# A minibinder against a tyrosine-type recombinase/integrase

Target, a tyrosine-type recombinase/integrase: MARIPTPERLPVVLSTEEVALLLAHAPNLKYRAVLSIAYGCGLWVSEVAHLKVADIDSARMLIRVEQGKGRKDRYVMLAPDLLDLLRRWWKERRPQDWLFPGLHLIDF

Starting design, a 93-residue minibinder: SELARKLRRFFREMSSLLDSGAPPEDVLRVFVDSVEDMQLSNPAIARYLIGLLRRLVREGLPPEQFKRAADWLMLAVIPHAMADIEEEERRRQ

In silico complex, binder last:
């Protein structure tokens, strides 16, 4: 699979210190997980907002990102630290369908 | 709630600008106006995020890099607005 030069290069644009500050000031565990996925996996806001629990594949350490009409899903690597964070979030709320309930409503 | 409507408008307006390739100065103007209008409970973080976007506009990033960074800064705003909405709802009960 050809490598795509993508926004996974956010550290080049924002320093690691800037990102760490924003993560540290996340209002709660839910939104720290949201920001961590977006940064660590290079996801767009709309992609994070529409993630479902079923999109997290801990056996293969992948996250499925649905691409929309007529396009193949893409898969991004799920780092062990990120999985640990997602499991902490899962234990707190037990989301059933949307990984981050409520967040998906921003584009309605 | 009023804040929820402002947040959805922010998301729609910013997304439209970024998808259409609007000039970075227009993106910054809408970002600043929207974030200030929301009157988030943590004004220091709001000012910090505005400062970051202003710096990125000054740096003259390639369009794809700018779009990606602005999208992520949009995401950095959203949690604070959502937390304020959730707090507002809790106080009514």
């Amino acid at each position: 699979m050809a490598r795509i030069p993508t926004p996974e290069r956010l550290p080049v644009v924002l320093s690691t210190e800037e990102v760490a500050l924003l993560l540290a000031h996340a209002p709660n565990l839910k939104y720290r997980a949201v920001l961590s996925i977006a940064y660590g996996c290079g996801l767009w806001v709309s992609e994070v907002a529409h993630l479902k629990v079923a999109d997290i594949d801990s056996a293969r350490m992948l996250i499925r990102v649905e691409q929309g009409k007529g396009r193949k899903d893409r898969y991004v690597m799920l780092a062990p630290d990120l999985l640990d964070l997602l499991r902490r979030w899962w234990k707190e709320r037990r989301p059933q369908d949307w990984l981050f309930p409520g967040l998906h409503l921003i584009d309605f | 709630s009023e804040l929820a409507r402002k947040l959805r408008r922010f998301f729609r307006e910013m997304s439209s600008l970024l998808d259409s390739g609007a000039p970075p100065e227009d993106v910054l103007r809408v970002f600043v106006d929207s974030v200030e209008d929301m009157q988030l409970s943590n004004p220091a973080i709001a000012r910090y995020l505005i400062g970051l976007l202003r710096r990125l506009v000054r740096e003259g990033l390639p369009p794809e890099q700018f779009k990606r960074a602005a999208d992520w800064l949009m995401l950095a705003v959203i949690p604070h607005a959502m937390a304020d909405i959730e707090e507002e709802e809790r106080r009514r009960q």

The site is a largely hydrophobic, helical surface of the target that includes L22, Y31, L35, A38 and V45, bordered by E18 and by loops carrying V13, W44 and I106. Binder helix 4 lies across it, helix 3 covers the target's V13 to H25 side, and helix 1 meets the loop around target I106.

Every structure and outcome here is computed, and none rests on a binding measurement. Each trial mutates the current lead, initially the starting design, and its mutations are kept only if predicted to improve on it. Mutated positions always belong to the binder.

## The rim and the edges of helix 4

Trial 1 changes F to M at position 11 and E to D at position 86. F11 rests against target V45, I106 and D107, and E86 hydrogen-bonds to target Y31. The variant is expected to be a weaker binder. M11 keeps only I106, and D86 has no stable partner. Losing the ring's broad surface, the longer acid's reach, or both may be responsible.

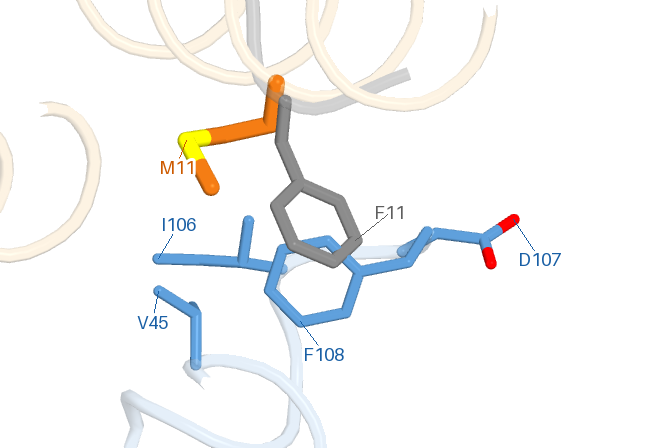
F to M at position 11, with the old side chain gray, the new one orange, and target V45, I106, D107 and F108 blue. These views use one predicted model apiece and draw its polar contacts as dashes; the text follows the consensus of the predictions, so the two can differ.

Trial 2 combines R to Q at position 8, I to V at position 45 and L to A at position 56. The original residues touch target I106, H25 and V13, respectively. Together the mutations are predicted to destabilize the complex greatly. Q8 adds hydrogen bonds to the target backbone at L105 and D107, and A56 still meets V13, but V45 loses H25. Trimming helix 3 probably costs more than the new bonds return.

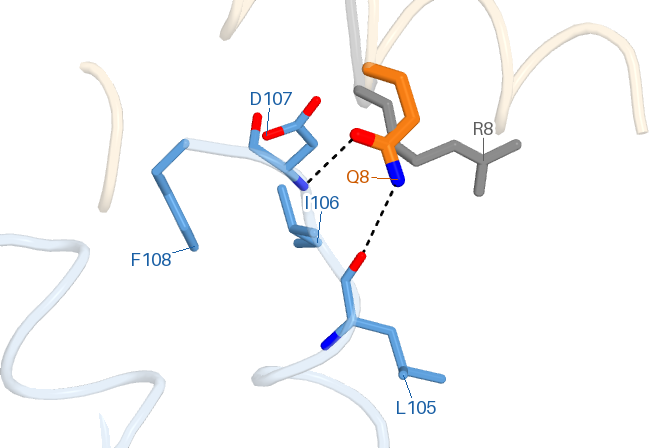
R to Q at position 8, beside target L105, I106, D107 and F108.

Trial 3 makes D to E at position 71 and H to V at position 80. D71 lies against target W44 and V45 and hydrogen-bonds to the V45 backbone, while H80 touches target P27. The pair is expected to hurt. E71 retains only W44, and V80 loses P27. The extra methylene may put the carboxylate out of register with the backbone.

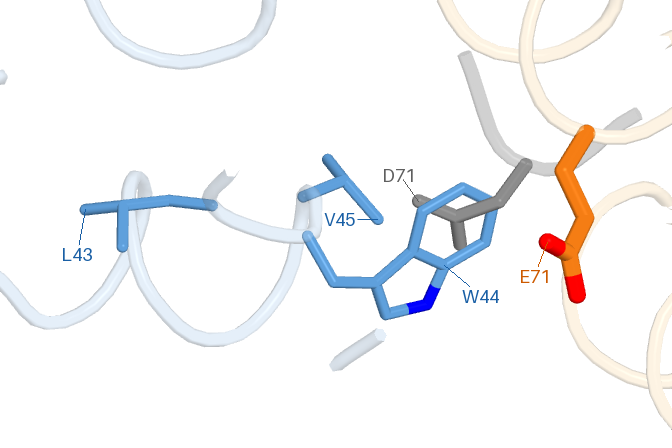
D to E at position 71, with target L43, W44 and V45.

## Helix 4 and its neighbors on helices 1 and 3

Trial 4 changes A to S at position 76, where alanine just grazes target L35. Predicted binding is about the same. S76 hydrogen-bonds to target Y39 while binder L75 loses its contact with L35, so gain and loss may cancel.

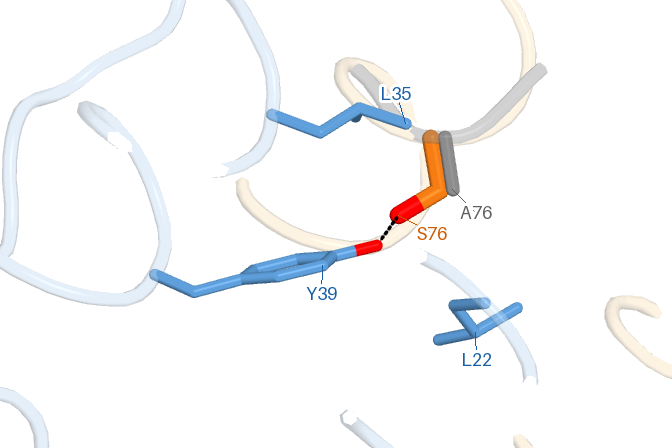
A to S at position 76, among target L22, L35 and Y39.

Trial 5 brings R to F at position 55, M to L at position 74 and I to Y at position 78. R55 forms a salt bridge with target E18, M74 brushes target V45, and I78 sits against target I106. This design is expected to be a far weaker binder. It cannot be placed reliably on the target, so there are no new contacts to read. Removing the salt bridge is one plausible cause.

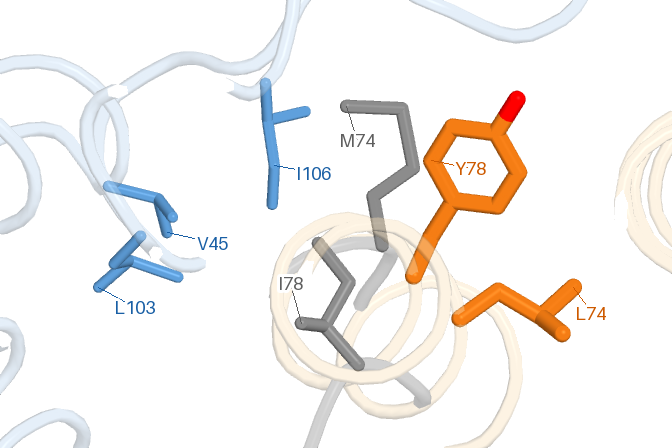
I to Y at position 78 and M to L at position 74, with target V45, L103 and I106.

Trial 6 makes L to F at position 56 and P to W at position 79. L56 touches target V13, and P79 nestles among target P27, Y31 and L35. The mutations are expected to hurt badly. F56 adds target L14, while W79 gains target A26 but loses L35, and binder H80 comes off P27. Tryptophan may be too bulky to let helix 4 settle.

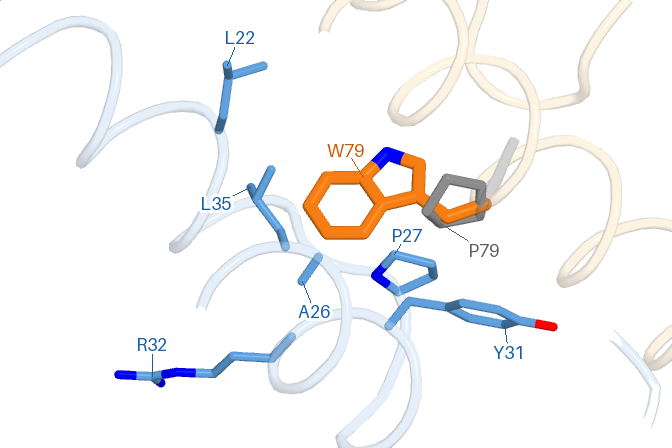
P to W at position 79, with target L22, A26, P27, Y31, R32 and L35.

Trial 7 changes R to V at position 8, which leans on target I106. No real change in stability is predicted. V8 only skims that loop, suggesting that the arginine's contact is dispensable.

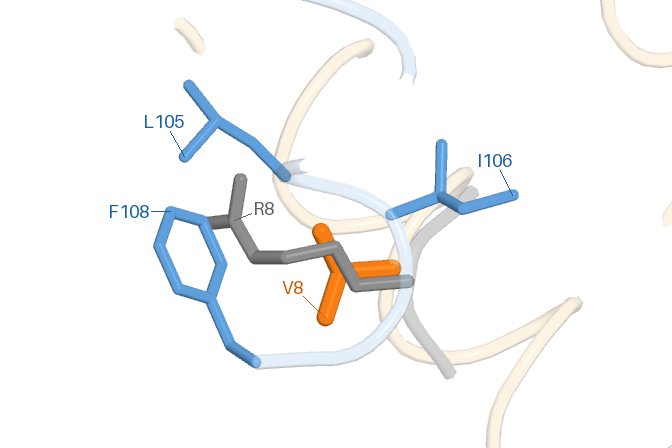
R to V at position 8, near target L105, I106 and F108.

Trial 8 tries A to R at position 76, replacing the light contact with target L35. This single mutation is predicted to destabilize the complex severely. R76 presses on L35, while binder F11 loses target I106 and D107 and binder K67 loses target W44. A long, charged side chain in this hydrophobic spot probably shifts the whole binder.

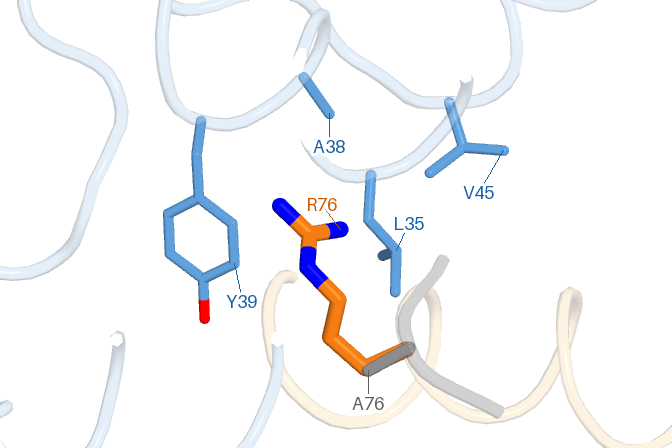
A to R at position 76, with target L35, A38, Y39 and V45.

Trial 9 pairs L to V at position 75 with I to V at position 78. L75 contacts target L35, A38 and V45, and I78 contacts target I106. A weaker binder is expected. V75 meets only target W44 and V45, and V78 moves to target V45 and F108. The shorter side chains seem to fill this surface less well, though their effects cannot be separated.

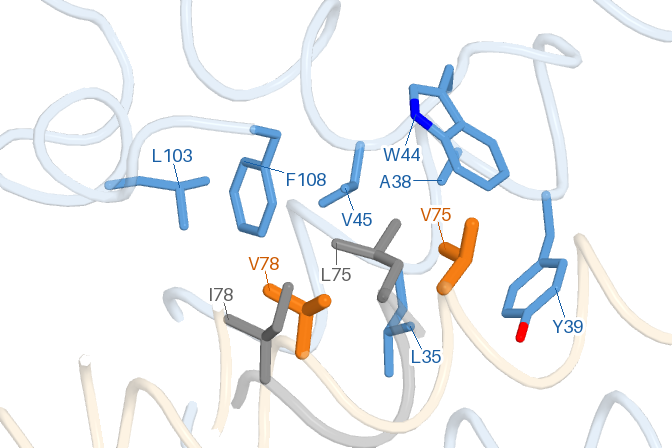
L to V at position 75 and I to V at position 78, with target L35, A38, Y39, W44, V45, L103 and F108.

Trial 10 changes R to M at position 12, which scarcely reaches target F108. It is expected neither to help nor to hurt. M12 makes no lasting contact, consistent with a peripheral position.

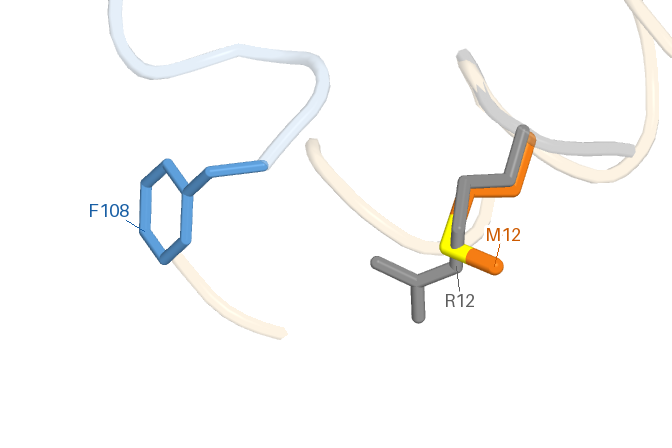
R to M at position 12, near target F108.

Trial 11 combines F to Y at position 11, L to Q at position 75 and A to V at position 76. F11 touches target V45, I106 and D107, L75 touches target L35, A38 and V45, and A76 grazes L35. The set is predicted to stabilize the complex, and the variant becomes the current lead. Y11 lies on target F108, Q75 meets target W44 and V45 and hydrogen-bonds to the V45 backbone, and V76 reaches target L22. Binder I78 and M82 also gain contacts with target F108 and I106, respectively. The benefit may come from this broad repacking, and no single mutation can claim it.

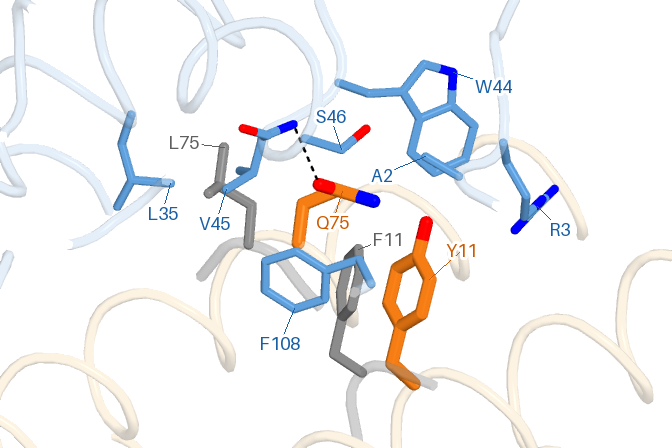
L to Q at position 75 and F to Y at position 11, with target A2, R3, L35, W44, V45, S46 and F108.

## Helices 3 and 4 around target L22 and P27

Trial 12 makes R to K at position 55, A to V at position 69 and V to E at position 76. R55 pairs with target E18, A69 brushes target P11 and V13, and V76 rests on target L22. The result is expected to be a much weaker binder. No dependable bound arrangement emerges. Burying a charge at 76 is a likely cause, given trial 8, but the other mutations may contribute.

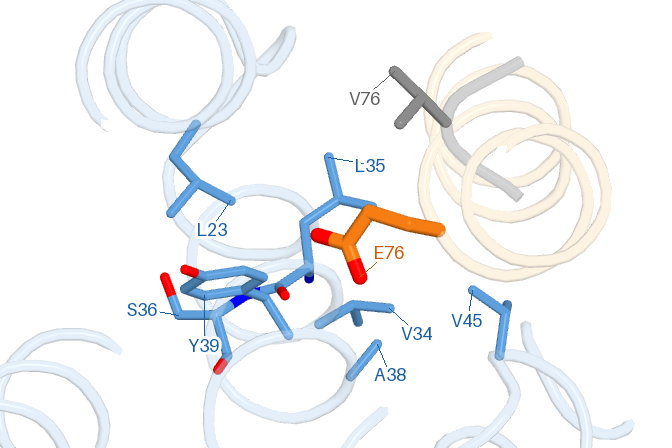
V to E at position 76, with the variant laid onto the earlier design's pose beside target L23, V34, L35, S36, A38, Y39 and V45.

Trial 13 changes I to M at position 45 and P to V at position 79. In the current lead, I45 only skims target L22 and H25, and P79 contacts target Y31 and L35. The pair is expected to help, and both mutations are carried forward. M45 settles against H25, V79 adds target P27, and binder W72 gains target L22 and L23. Valine may offer a compact hydrophobic fit while restoring a helical backbone hydrogen bond that proline cannot make, although its effect is not isolated.

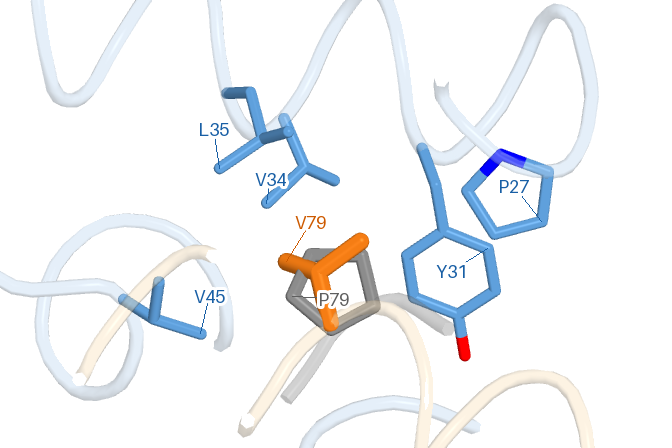
P to V at position 79, among target P27, Y31, V34, L35 and V45.

Trial 14 tries L to F at position 7 and A to S at position 83. L7 touches target F108, and A83 touches target P27 and Y31. Predicted stability is essentially unchanged. Both new residues keep the same partners, which may explain the tolerance.

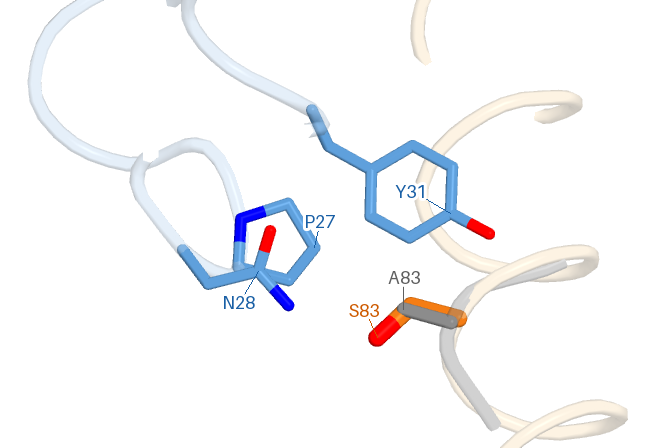
A to S at position 83, beside target P27, N28 and Y31.

## The target's V13 loop and the surface around V45

Trial 15 makes L to Y at position 61 and Q to H at position 65. L61 rests on target V13, which Q65 only brushes. The variant is expected to bind about as well as the current lead. Y61 keeps V13 and H65 grazes target P11 and V13, so the rings apparently add little useful surface.

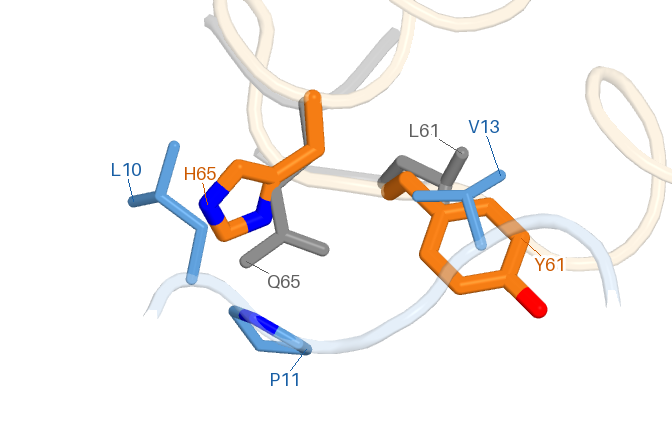
Q to H at position 65 and L to Y at position 61, with target L10, P11 and V13.

Trial 16 combines A to Q at position 69, Q to D at position 75 and M to L at position 82. A69 skims target V13, Q75 contacts target W44 and V45 with its backbone hydrogen bond, and M82 touches target Y31, L103 and I106. Little net effect is predicted. Q69 lightly meets target P11 and L14, D75 keeps only packing against V45, and L82 loses L103. The glutamine's hydrogen bond seems to be worth little.

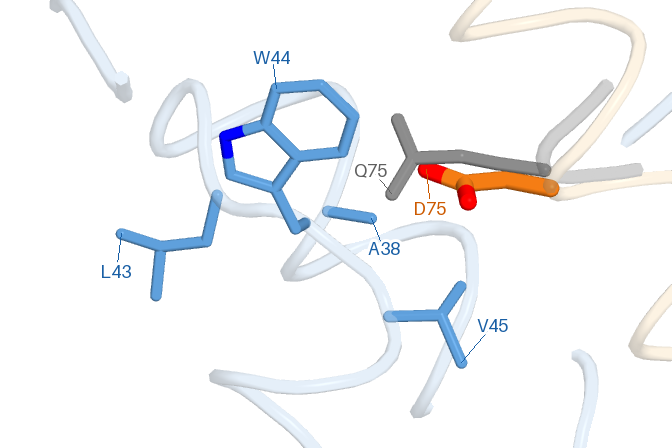
Q to D at position 75, with target A38, L43, W44 and V45.

Trial 17 changes R to L at position 68 and Q to A at position 75. R68 now just reaches target L10 and P11, and Q75 sits against target W44 and V45. Expected binding stays level. L68 grazes target R9 and A75 touches only V45, again suggesting that glutamine contributes little.

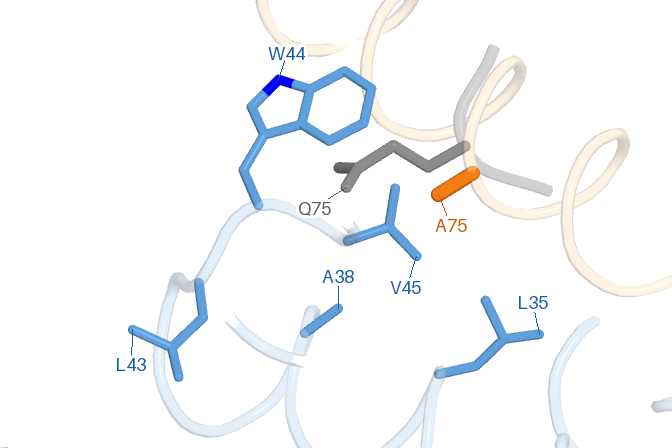
Q to A at position 75, with target L35, A38, L43, W44 and V45.

Trial 18 makes Q to L at position 75 alone, replacing the residue that contacts target W44 and bonds to the V45 backbone. The variant is expected to be a stronger binder and becomes the current lead. L75 fits among target V34, L35, V45 and V48, and binder Y11 shifts from target F108 to V45 and I106. Filling this hydrophobic pocket probably outweighs the lost hydrogen bond. Because this restores the starting residue, the gain in trial 11 may have come despite glutamine.

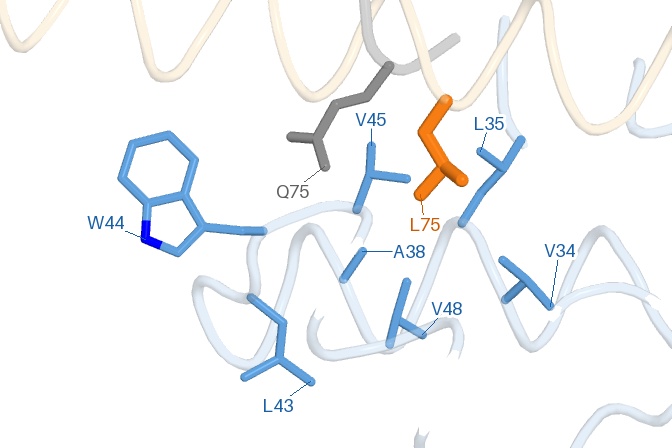
Q to L at position 75, among target V34, L35, A38, L43, W44, V45 and V48.

Trial 19 brings M to I at position 45, M to R at position 74 and V to A at position 76. M45 touches target L22 and H25, M74 touches target V45, and V76 touches target L22 and L35. The complex is predicted to be about equally stable, so the current lead stays. I45 keeps H25, while R74 and A76 only graze V45 and L35, respectively. The thinner contacts do not explain the unchanged outcome, which cautions against crediting M45 or V76 alone for earlier gains.

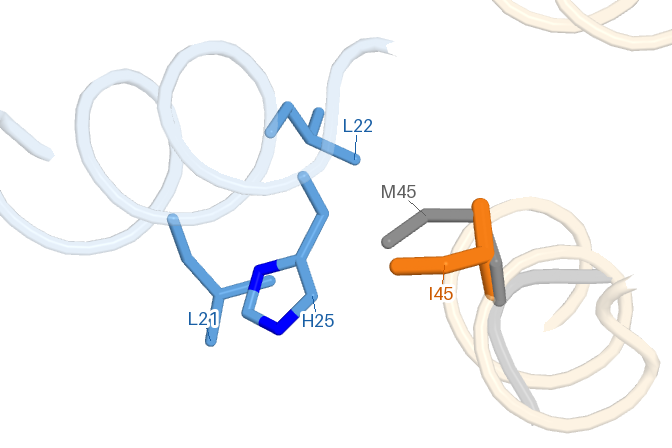
M to I at position 45, beside target L21, L22 and H25.

## The whole interface

The best design is the one from trial 18: SELARKLRRFYREMSSLLDSGAPPEDVLRVFVDSVEDMQLSNPAMARYLIGLLRRLVREGLPPEQFKRAADWLMLVVIVHAMADIEEEERRRQ

It is expected to be a far stronger binder than the starting design, and its interface is modelled with confidence. It carries F to Y at position 11, I to M at position 45, A to V at position 76 and P to V at position 79.

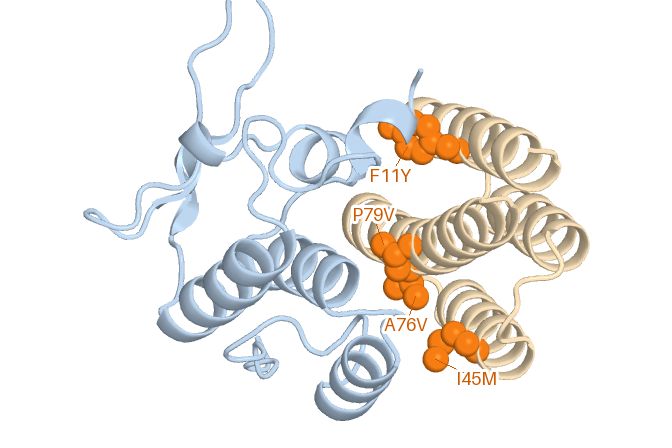
The final complex, with the target pale blue, the binder pale orange and side chains that differ from the start as orange spheres.

The predictions favor a hydrophobic face on binder helix 4. The clearest evidence is for leucine at 75, in the pocket of target V34, L35, V45 and V48. Beside it, position 76 suits a small, uncharged residue, and position 79 a compact one such as valine. Binder W72, never mutated, spans the target surface from L14 to Y39.

Around this core, the favored designs keep an aromatic residue at 11, isoleucine at 78, and medium-sized hydrophobic residues at 45 and 56. They also keep polar links from binder R55 to target E18, D71 to the target V45 backbone, and E86 to target K30 and Y31. These preferences are less certain because those positions change only in combination. Positions 7, 8, 12, 61, 65 and 83 appear tolerant.

The predictions argue against a charged residue at 76, most directly arginine. More tentatively, they disfavor a bulky ring at 79, shortening both 75 and 78 to valine, and changing the length of the acids at 71 and 86.